# A nanobody against an EF-Tu C-terminal domain

The surface this nanobody covers combines an acidic strand, an adjoining tryptophan and several flanking loops. It belongs to a translation elongation factor EFTu/EF1A C-terminal domain-containing protein from Xanthomonadaceae. All structures and binding outcomes here are computed predictions, not measurements.

Target: MNPDVAIEVRFKTPDEGGRTKSIKAQTYSCPMLIDEEGYDCRLLLKGDEILLGERYVIDVKFMNADLVLPKLFVDKAISLWEGKIIATGRILRIYS

Starting nanobody: QVQLVESGGGVVQPGRSLRLSCAASGSISGLIEIGWYRQAPGKQRELVASIISYSGETNYADSVKGRFTISRDNSKNTMYLQMNSLKPEDTAVYYCYAFAKLYPNDPGSIYKLYWGQGTQVTVSS

In silico complex, binder last:
Amino acid sequence: MNPDVAIEVRFKTPDEGGRTKSIKAQTYSCPMLIDEEGYDCRLLLKGDEILLGERYVIDVKFMNADLVLPKLFVDKAISLWEGKIIATGRILRIYS
Amino acid sequence: QVQLVESGGGVVQPGRSLRLSCAASGSISGLIEIGWYRQAPGKQRELVASIISYSGETNYADSVKGRFTISRDNSKNTMYLQMNSLKPEDTAVYYCYAFAKLYPNDPGSIYKLYWGQGTQVTVSS
Repeated sequence: MNPDVAIEVRFKTPDEGGRTKSIKAQTYSCPMLIDEEGYDCRLLLKGDEILLGERYVIDVKFMNADLVLPKLFVDKAISLWEGKIIATGRILRIYS
Repeated sequence: QVQLVESGGGVVQPGRSLRLSCAASGSISGLIEIGWYRQAPGKQRELVASIISYSGETNYADSVKGRFTISRDNSKNTMYLQMNSLKPEDTAVYYCYAFAKLYPNDPGSIYKLYWGQGTQVTVSS
């Protein structure tokens, strides 16, 4: 799977209102919030465990990349949404 | 374009109650969830309470469980936050929000996060 961007991101801890469990999976799907719009994306975790409260660089694939990429630039603030904001970060790299 | 308008904020003493309202300008097509965030000065917005539209399931921040109750009246497109046993730590601007699928009948998964303008709640003696 060819990623569209890399993000630098931190998942909130439970005390901060984030997820209650870490994530260990090949991929993790959720909307990414860019300004006030959400776009379905897939985080390519490659089976790594993502601990809450830690910072990671994660490759991301968008379902609708053509709609999203024009809105992005390096350092653009982003959030991840799973019924609430569960992570915050920035665009680190755009692979086009 | 839906607008959300909060009301019911104010200044109250600790231990008192307030009820916030959030009125939507119309039905929100594709609604997934609605709820309340709050933001104290110098802090990030934090989720206070939410309702999942499809199931009616509610969620609360640990700091407000047992004191705050979220509810809605679909016939009035209005959501409420009953805030009991208020503490100084509850002082914040309270924002209602709605999260919806932007084009529920079209392909693609594009979402809109609607915010109200906020209502101030101040808890002090």

Numbering is sequential along each chain, with no antibody scheme. Initially, the binder's CDR3 runs along target E36 to D40 and covers target P31 and W81, while its framework residues Y37 and L47 meet target I85 and K84. Each round mutates the reference, meaning the best design so far, and is compared with it.

## CDR3 along the acidic strand

Round 1 makes S109→N in CDR3, and the modelled interface deteriorates. The serine rests against target D40 and hydrogen-bonds to it. Asparagine can also donate hydrogen bonds, but the variant cannot be placed reliably, perhaps because the larger side chain crowds the strand.

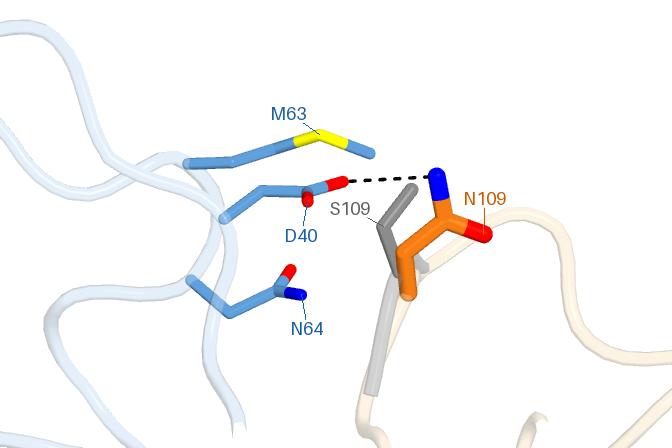
Binder S109→N near target D40, M63 and N64, with the old side chain gray, the new one orange and target residues blue. Throughout, dashed lines are the polar contacts of just the one model drawn; only those that persist from model to model count as bonds in the text.

Round 2 combines E33→L/Y111→Q/L113→I and underperforms in silico. In the reference, CDR1's E33 touches target G83, Y111 lies across target P31, G38 and D40, and L113 leans on target W81. The variant's binding mode is uncertain, and no single mutation can be blamed.

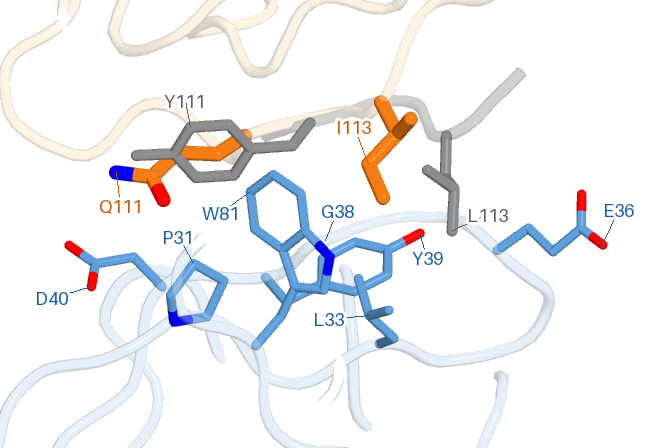
Binder Y111→Q/L113→I among target P31, E36, G38, D40 and W81.

In round 3, S109→K scores below the reference. Lysine might seem a natural partner for target D40, yet no dependable model emerges. As with asparagine, extra bulk may be the obstacle.

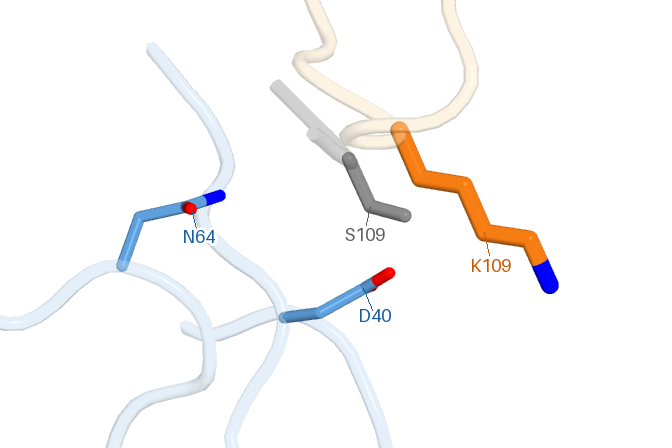
Binder S109→K beside target D40 and N64.

With L113→M in round 4, the modelled interface deteriorates. The leucine pairs its backbone with target E36 and sets its side chain against target W81. Methionine is also hydrophobic, but its placement is unresolved, suggesting that shape matters too.

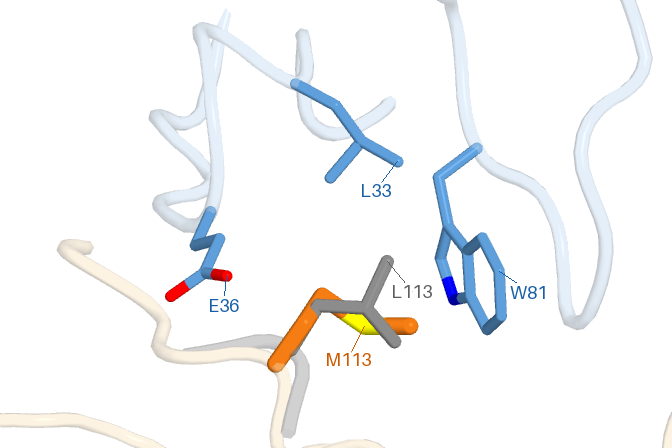
Binder L113→M with target L33, E36 and W81.

Round 5 tries I110→V, which underperforms in silico. This CDR3 isoleucine touches target Y39 and the helix residue L67. Valine is one carbon smaller and may cover them less well in this design, though the model is too uncertain to tell.

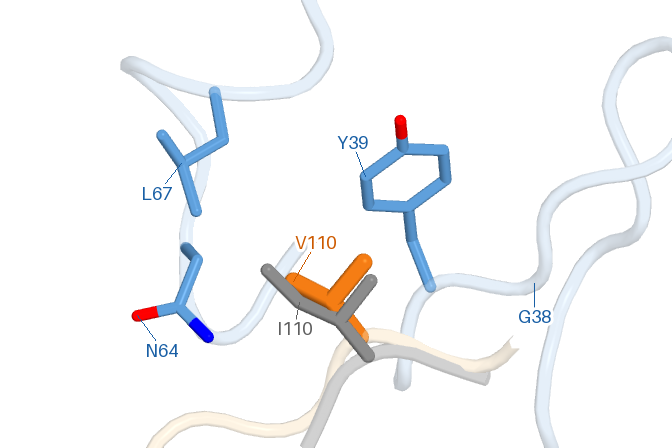
Binder I110→V near target Y39, N64 and L67.

L113→S, in round 6, scores below the reference. Serine could still offer its backbone to target E36, but has little nonpolar surface for target W81. That may be why the complex is poorly defined.

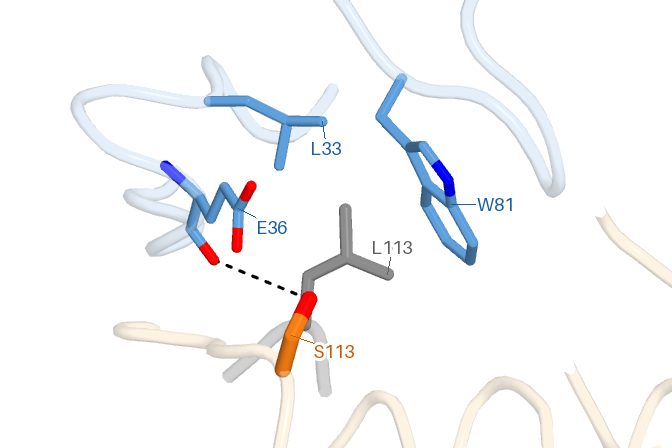
Binder L113→S near target L33, E36 and W81.

Round 7 tests L113→K, and the modelled interface deteriorates. The variant finds no convincing position. Any attraction to target E36 apparently fails to make up for losing leucine against target W81.

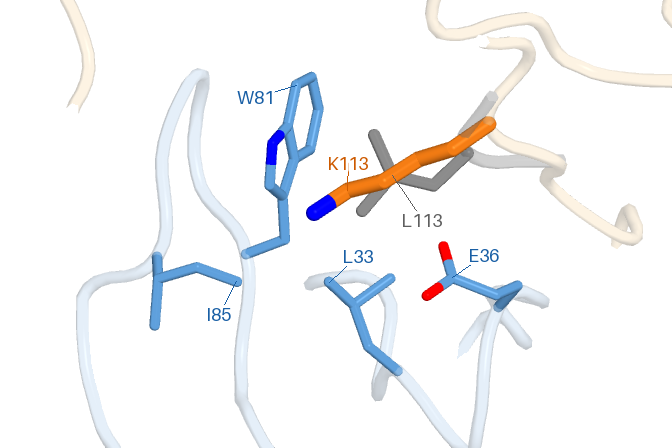
Binder L113→K amid target L33, E36, W81 and I85.

In round 8, K101→L underperforms in silico. This CDR3 lysine has no lasting hold on the target, and the variant yields no trustworthy complex, so the contacts do not explain the result.

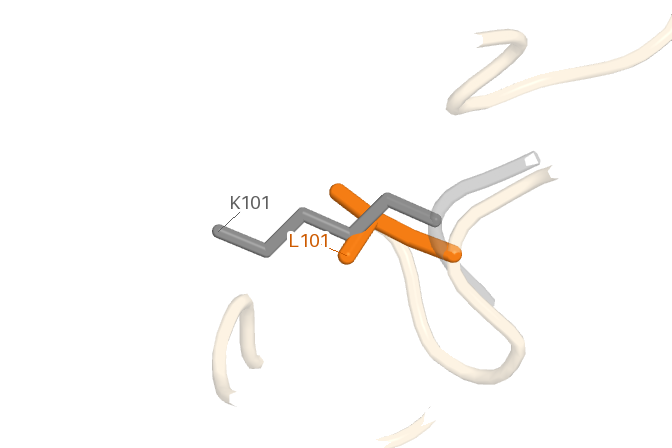
Binder K101→L, with no target residue close enough to draw.

Round 9 brings L113→R, which scores below the reference and leaves the binding mode unclear. Like methionine, serine and lysine, arginine lacks leucine's compact, branched hydrocarbon, which probably suits the ring of target W81.

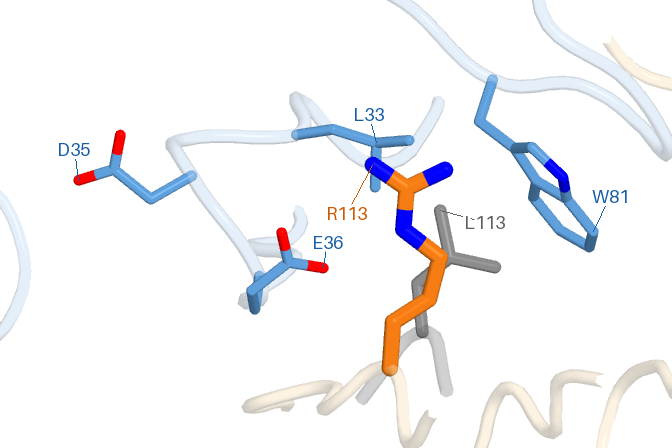
Binder L113→R near target L33, D35, E36 and W81.

## CDR1 and the middle of CDR3

Round 10 makes E33→T in CDR1, and the modelled interface improves. The glutamate touches target G83, whereas threonine makes no persistent contact. The benefit may come from removing a negative charge near an acidic target, or from relieving crowding. T33 is carried forward.

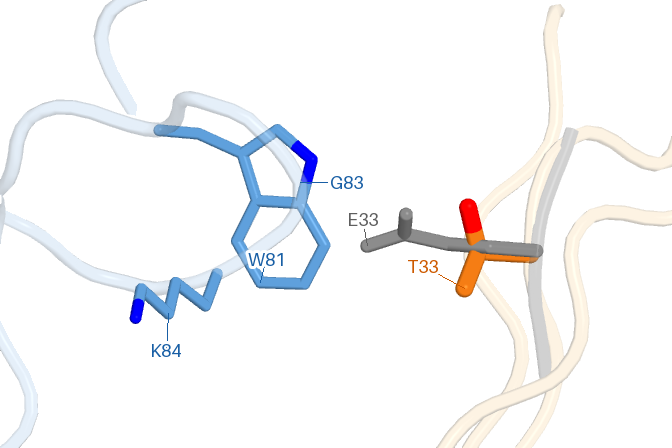
Binder E33→T by target W81, G83 and K84.

In round 11, S109→G outperforms the reference in silico and is kept. In the T33 design, the serine only grazes target G38, Y39, D40 and N64, whereas glycine forms a backbone-to-backbone hydrogen bond with D40. Binder I110 also exchanges target L67 for N64. Having no side chain plausibly lets the loop approach the strand, consistent with the results for asparagine and lysine.

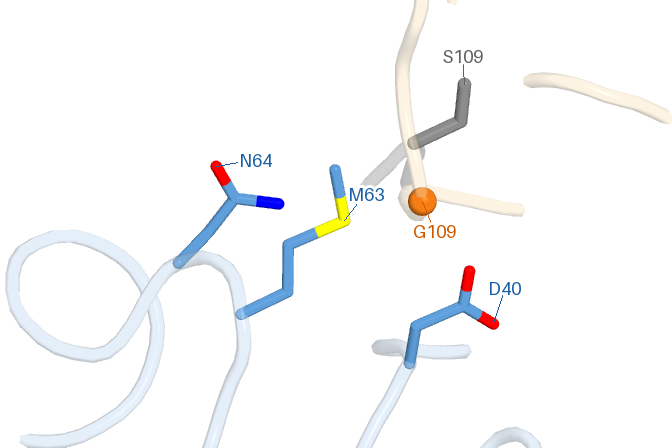
Binder S109→G next to target D40, M63 and N64.

Y111→S, in round 12, scores far below the reference. The tyrosine covers target P31, G38 and D40, pairs backbones with G38 and hydrogen-bonds to D40. Serine retains a hydroxyl but lacks the ring and its reach, a likely reason that no credible complex is found.

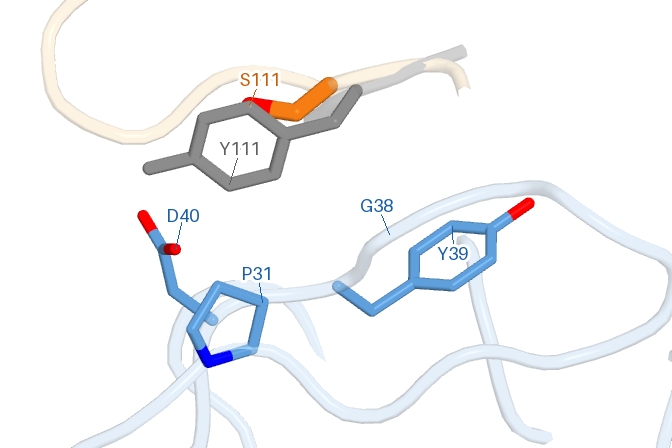
Binder Y111→S with target P31, G38, Y39 and D40.

With P107→K in round 13, the modelled interface improves. The CDR3 proline makes no regular contact, while lysine settles against target N64. Its reach may help, as may the backbone freedom gained by removing proline. K107 joins the reference.

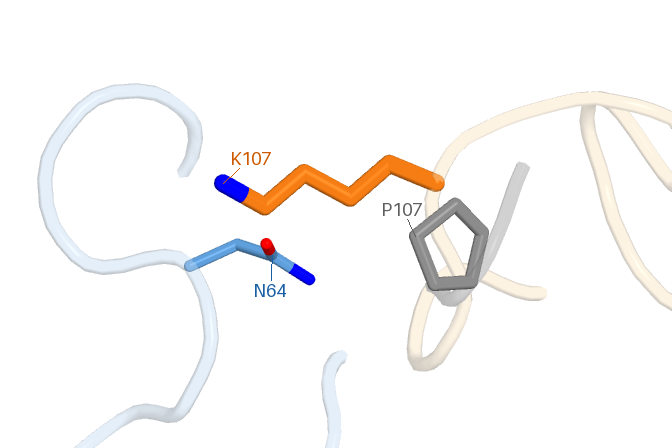
Binder P107→K beside target N64, with the old binder laid onto the new pose.

## The aromatic patch and its surroundings

Round 14 tries Y111→K, which underperforms badly in silico and cannot be positioned with any certainty. Lysine has length and a charge complementary to target D40, but no flat face for target P31 and G38. Together with serine, it points to the ring as important.

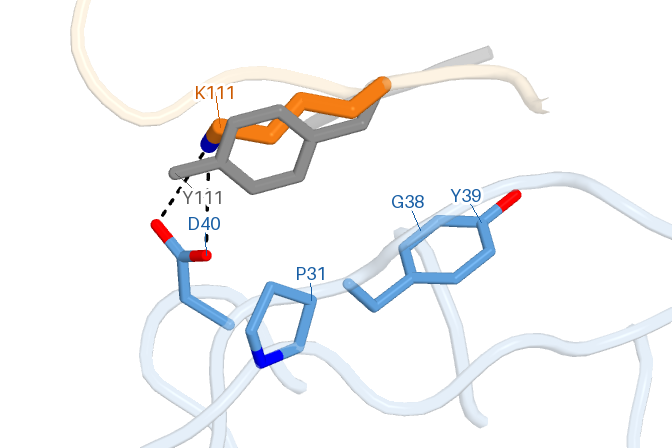
Binder Y111→K near target P31, G38, Y39 and D40.

Round 15 combines Y97→N/I110→P/Y111→P, and the modelled interface deteriorates sharply. The original CDR3 residues meet target W81, target Y39 and N64, and the target P31/G38/D40 patch, respectively. Prolines lack the backbone NH used in strand pairing, and two aromatic rings disappear as well. No reliable structure results, and the effects cannot be separated.

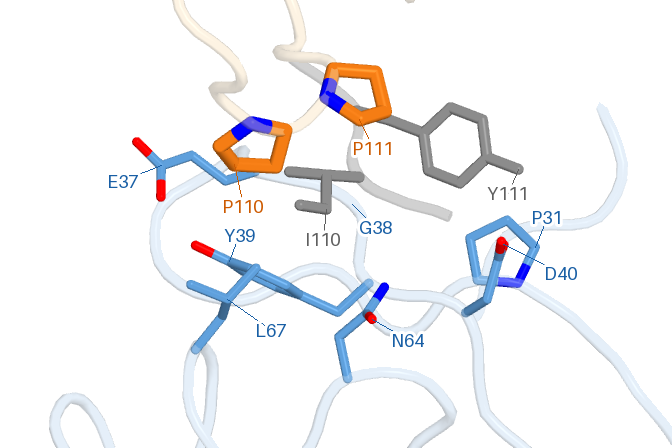
Binder I110→P/Y111→P along target P31, G38, Y39, D40 and N64.

In round 16, L31→I scores about level with the reference and is not adopted. Neither side chain at this CDR1 position consistently reaches the target. Binder W115 loses its contact with target E36, at little apparent cost.

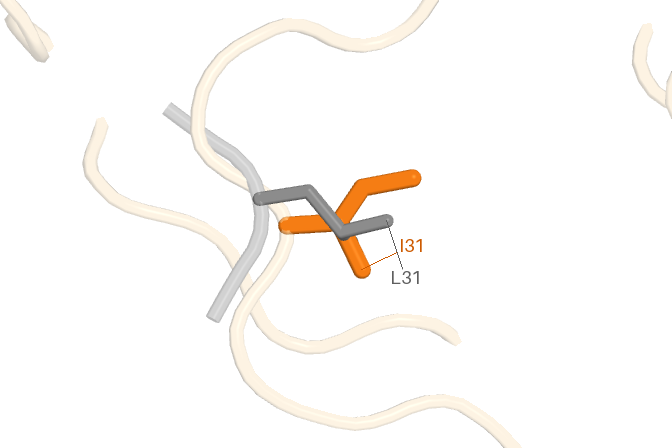
Binder L31→I, with no target residue near enough to show.

F99→K, in round 17, scores far below the reference. This CDR3 phenylalanine lies against target P31 and W81, both good partners for an aromatic ring. The variant's placement is unreliable, possibly because a charge is costly to bury in this nonpolar patch.

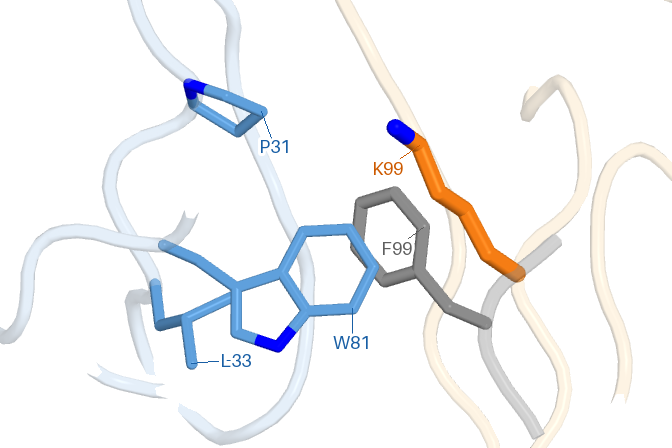
Binder F99→K facing target P31, L33 and W81.

Round 18 makes Y97→K, which underperforms in silico. Tyrosine rests on target W81, but lysine finds no stable partner and the nanobody shifts. Binder I32 now meets W81, I52 touches target G83, and T33 hydrogen-bonds to G83's backbone. Meanwhile, binder Y37, L47 and F99 let go of target I85, K84 and P31, respectively. The tyrosine thus seems to help set the nanobody's orientation.

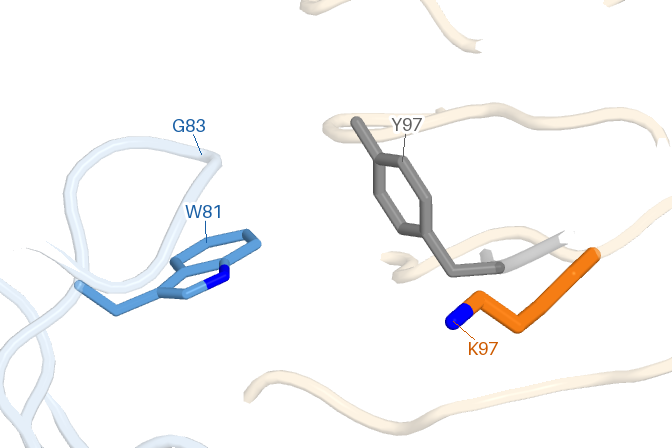
Binder Y97→K near target W81 and G83.

## CDR3 between the strand and the N64 loop

Round 19 combines P104→A/I110→V/K112→R, and the modelled interface improves, so all three are kept. Position 104 stays clear of the target. V110 retains target Y39 but gives up N64, and R112 lies against target E36 as the lysine does. Nearby, binder N105 gains a hydrogen bond to target N64, K107 meets target M63, and G109's backbone adds a hydrogen bond to target D40.

The loop may be settling more closely, but no mutation can be credited individually. I110→V alone scores below the starting design in round 5, so its effect may depend on its neighbours.

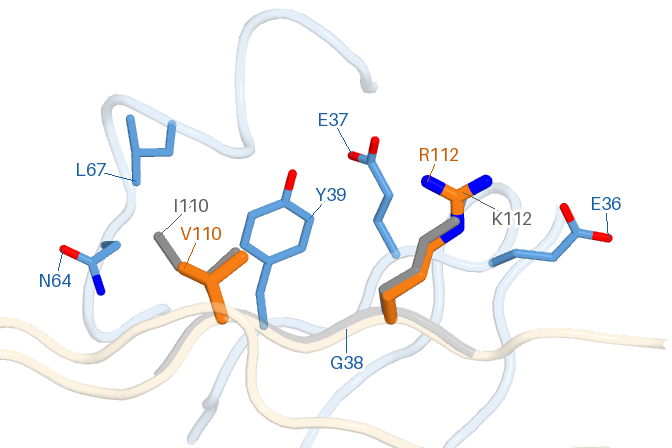
Binder I110→V/K112→R along target E36, G38, Y39, N64 and L67.

## What the predictions favor

The best design overall is that of round 19, carrying E33→T/P104→A/P107→K/S109→G/I110→V/K112→R. It far outperforms the starting nanobody in silico, and its interface is modelled with confidence.

Final nanobody: QVQLVESGGGVVQPGRSLRLSCAASGSISGLITIGWYRQAPGKQRELVASIISYSGETNYADSVKGRFTISRDNSKNTMYLQMNSLKPEDTAVYYCYAFAKLYANDKGGVYRLYWGQGTQVTVSS

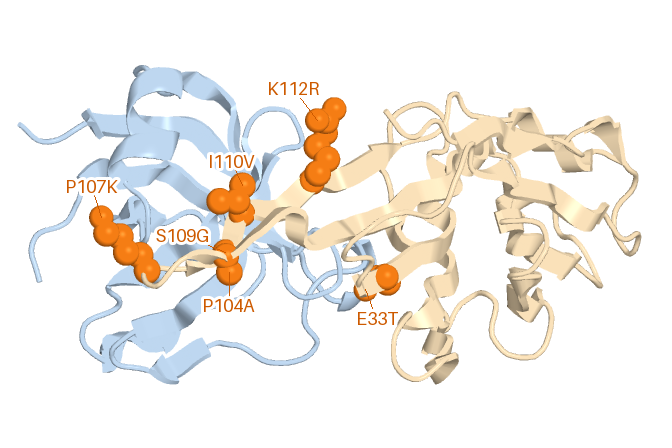
The final complex, with the target pale blue, the binder pale orange and side chains that differ from the start as orange spheres.

The predictions favor a CDR3 that pairs its backbone with the target's acidic strand: binder G109 with D40, Y111 with G38 and L113 with E36. Position 109 does best as glycine, 111 as tyrosine and 113 as leucine. Aromatic rings at binder 97 and 99 join that leucine around target W81.

At the edges, the favored design has a small hydrophobic residue at 110 against target Y39, a basic one at 112 by target E36, and N105, K107 and the backbone of G108 on the target's M63/N64 loop. It prefers threonine to glutamate at binder 33, and retains framework Y37 and L47 against target I85 and K84.

The models argue against enlarging binder 109, replacing L113, removing the aromatic rings or losing K101, although that last preference is unexplained. Despite the target's acidity, lysine is disfavored at 97, 99, 109, 111 and 113, where shape and nonpolar contact appear to count for more than charge.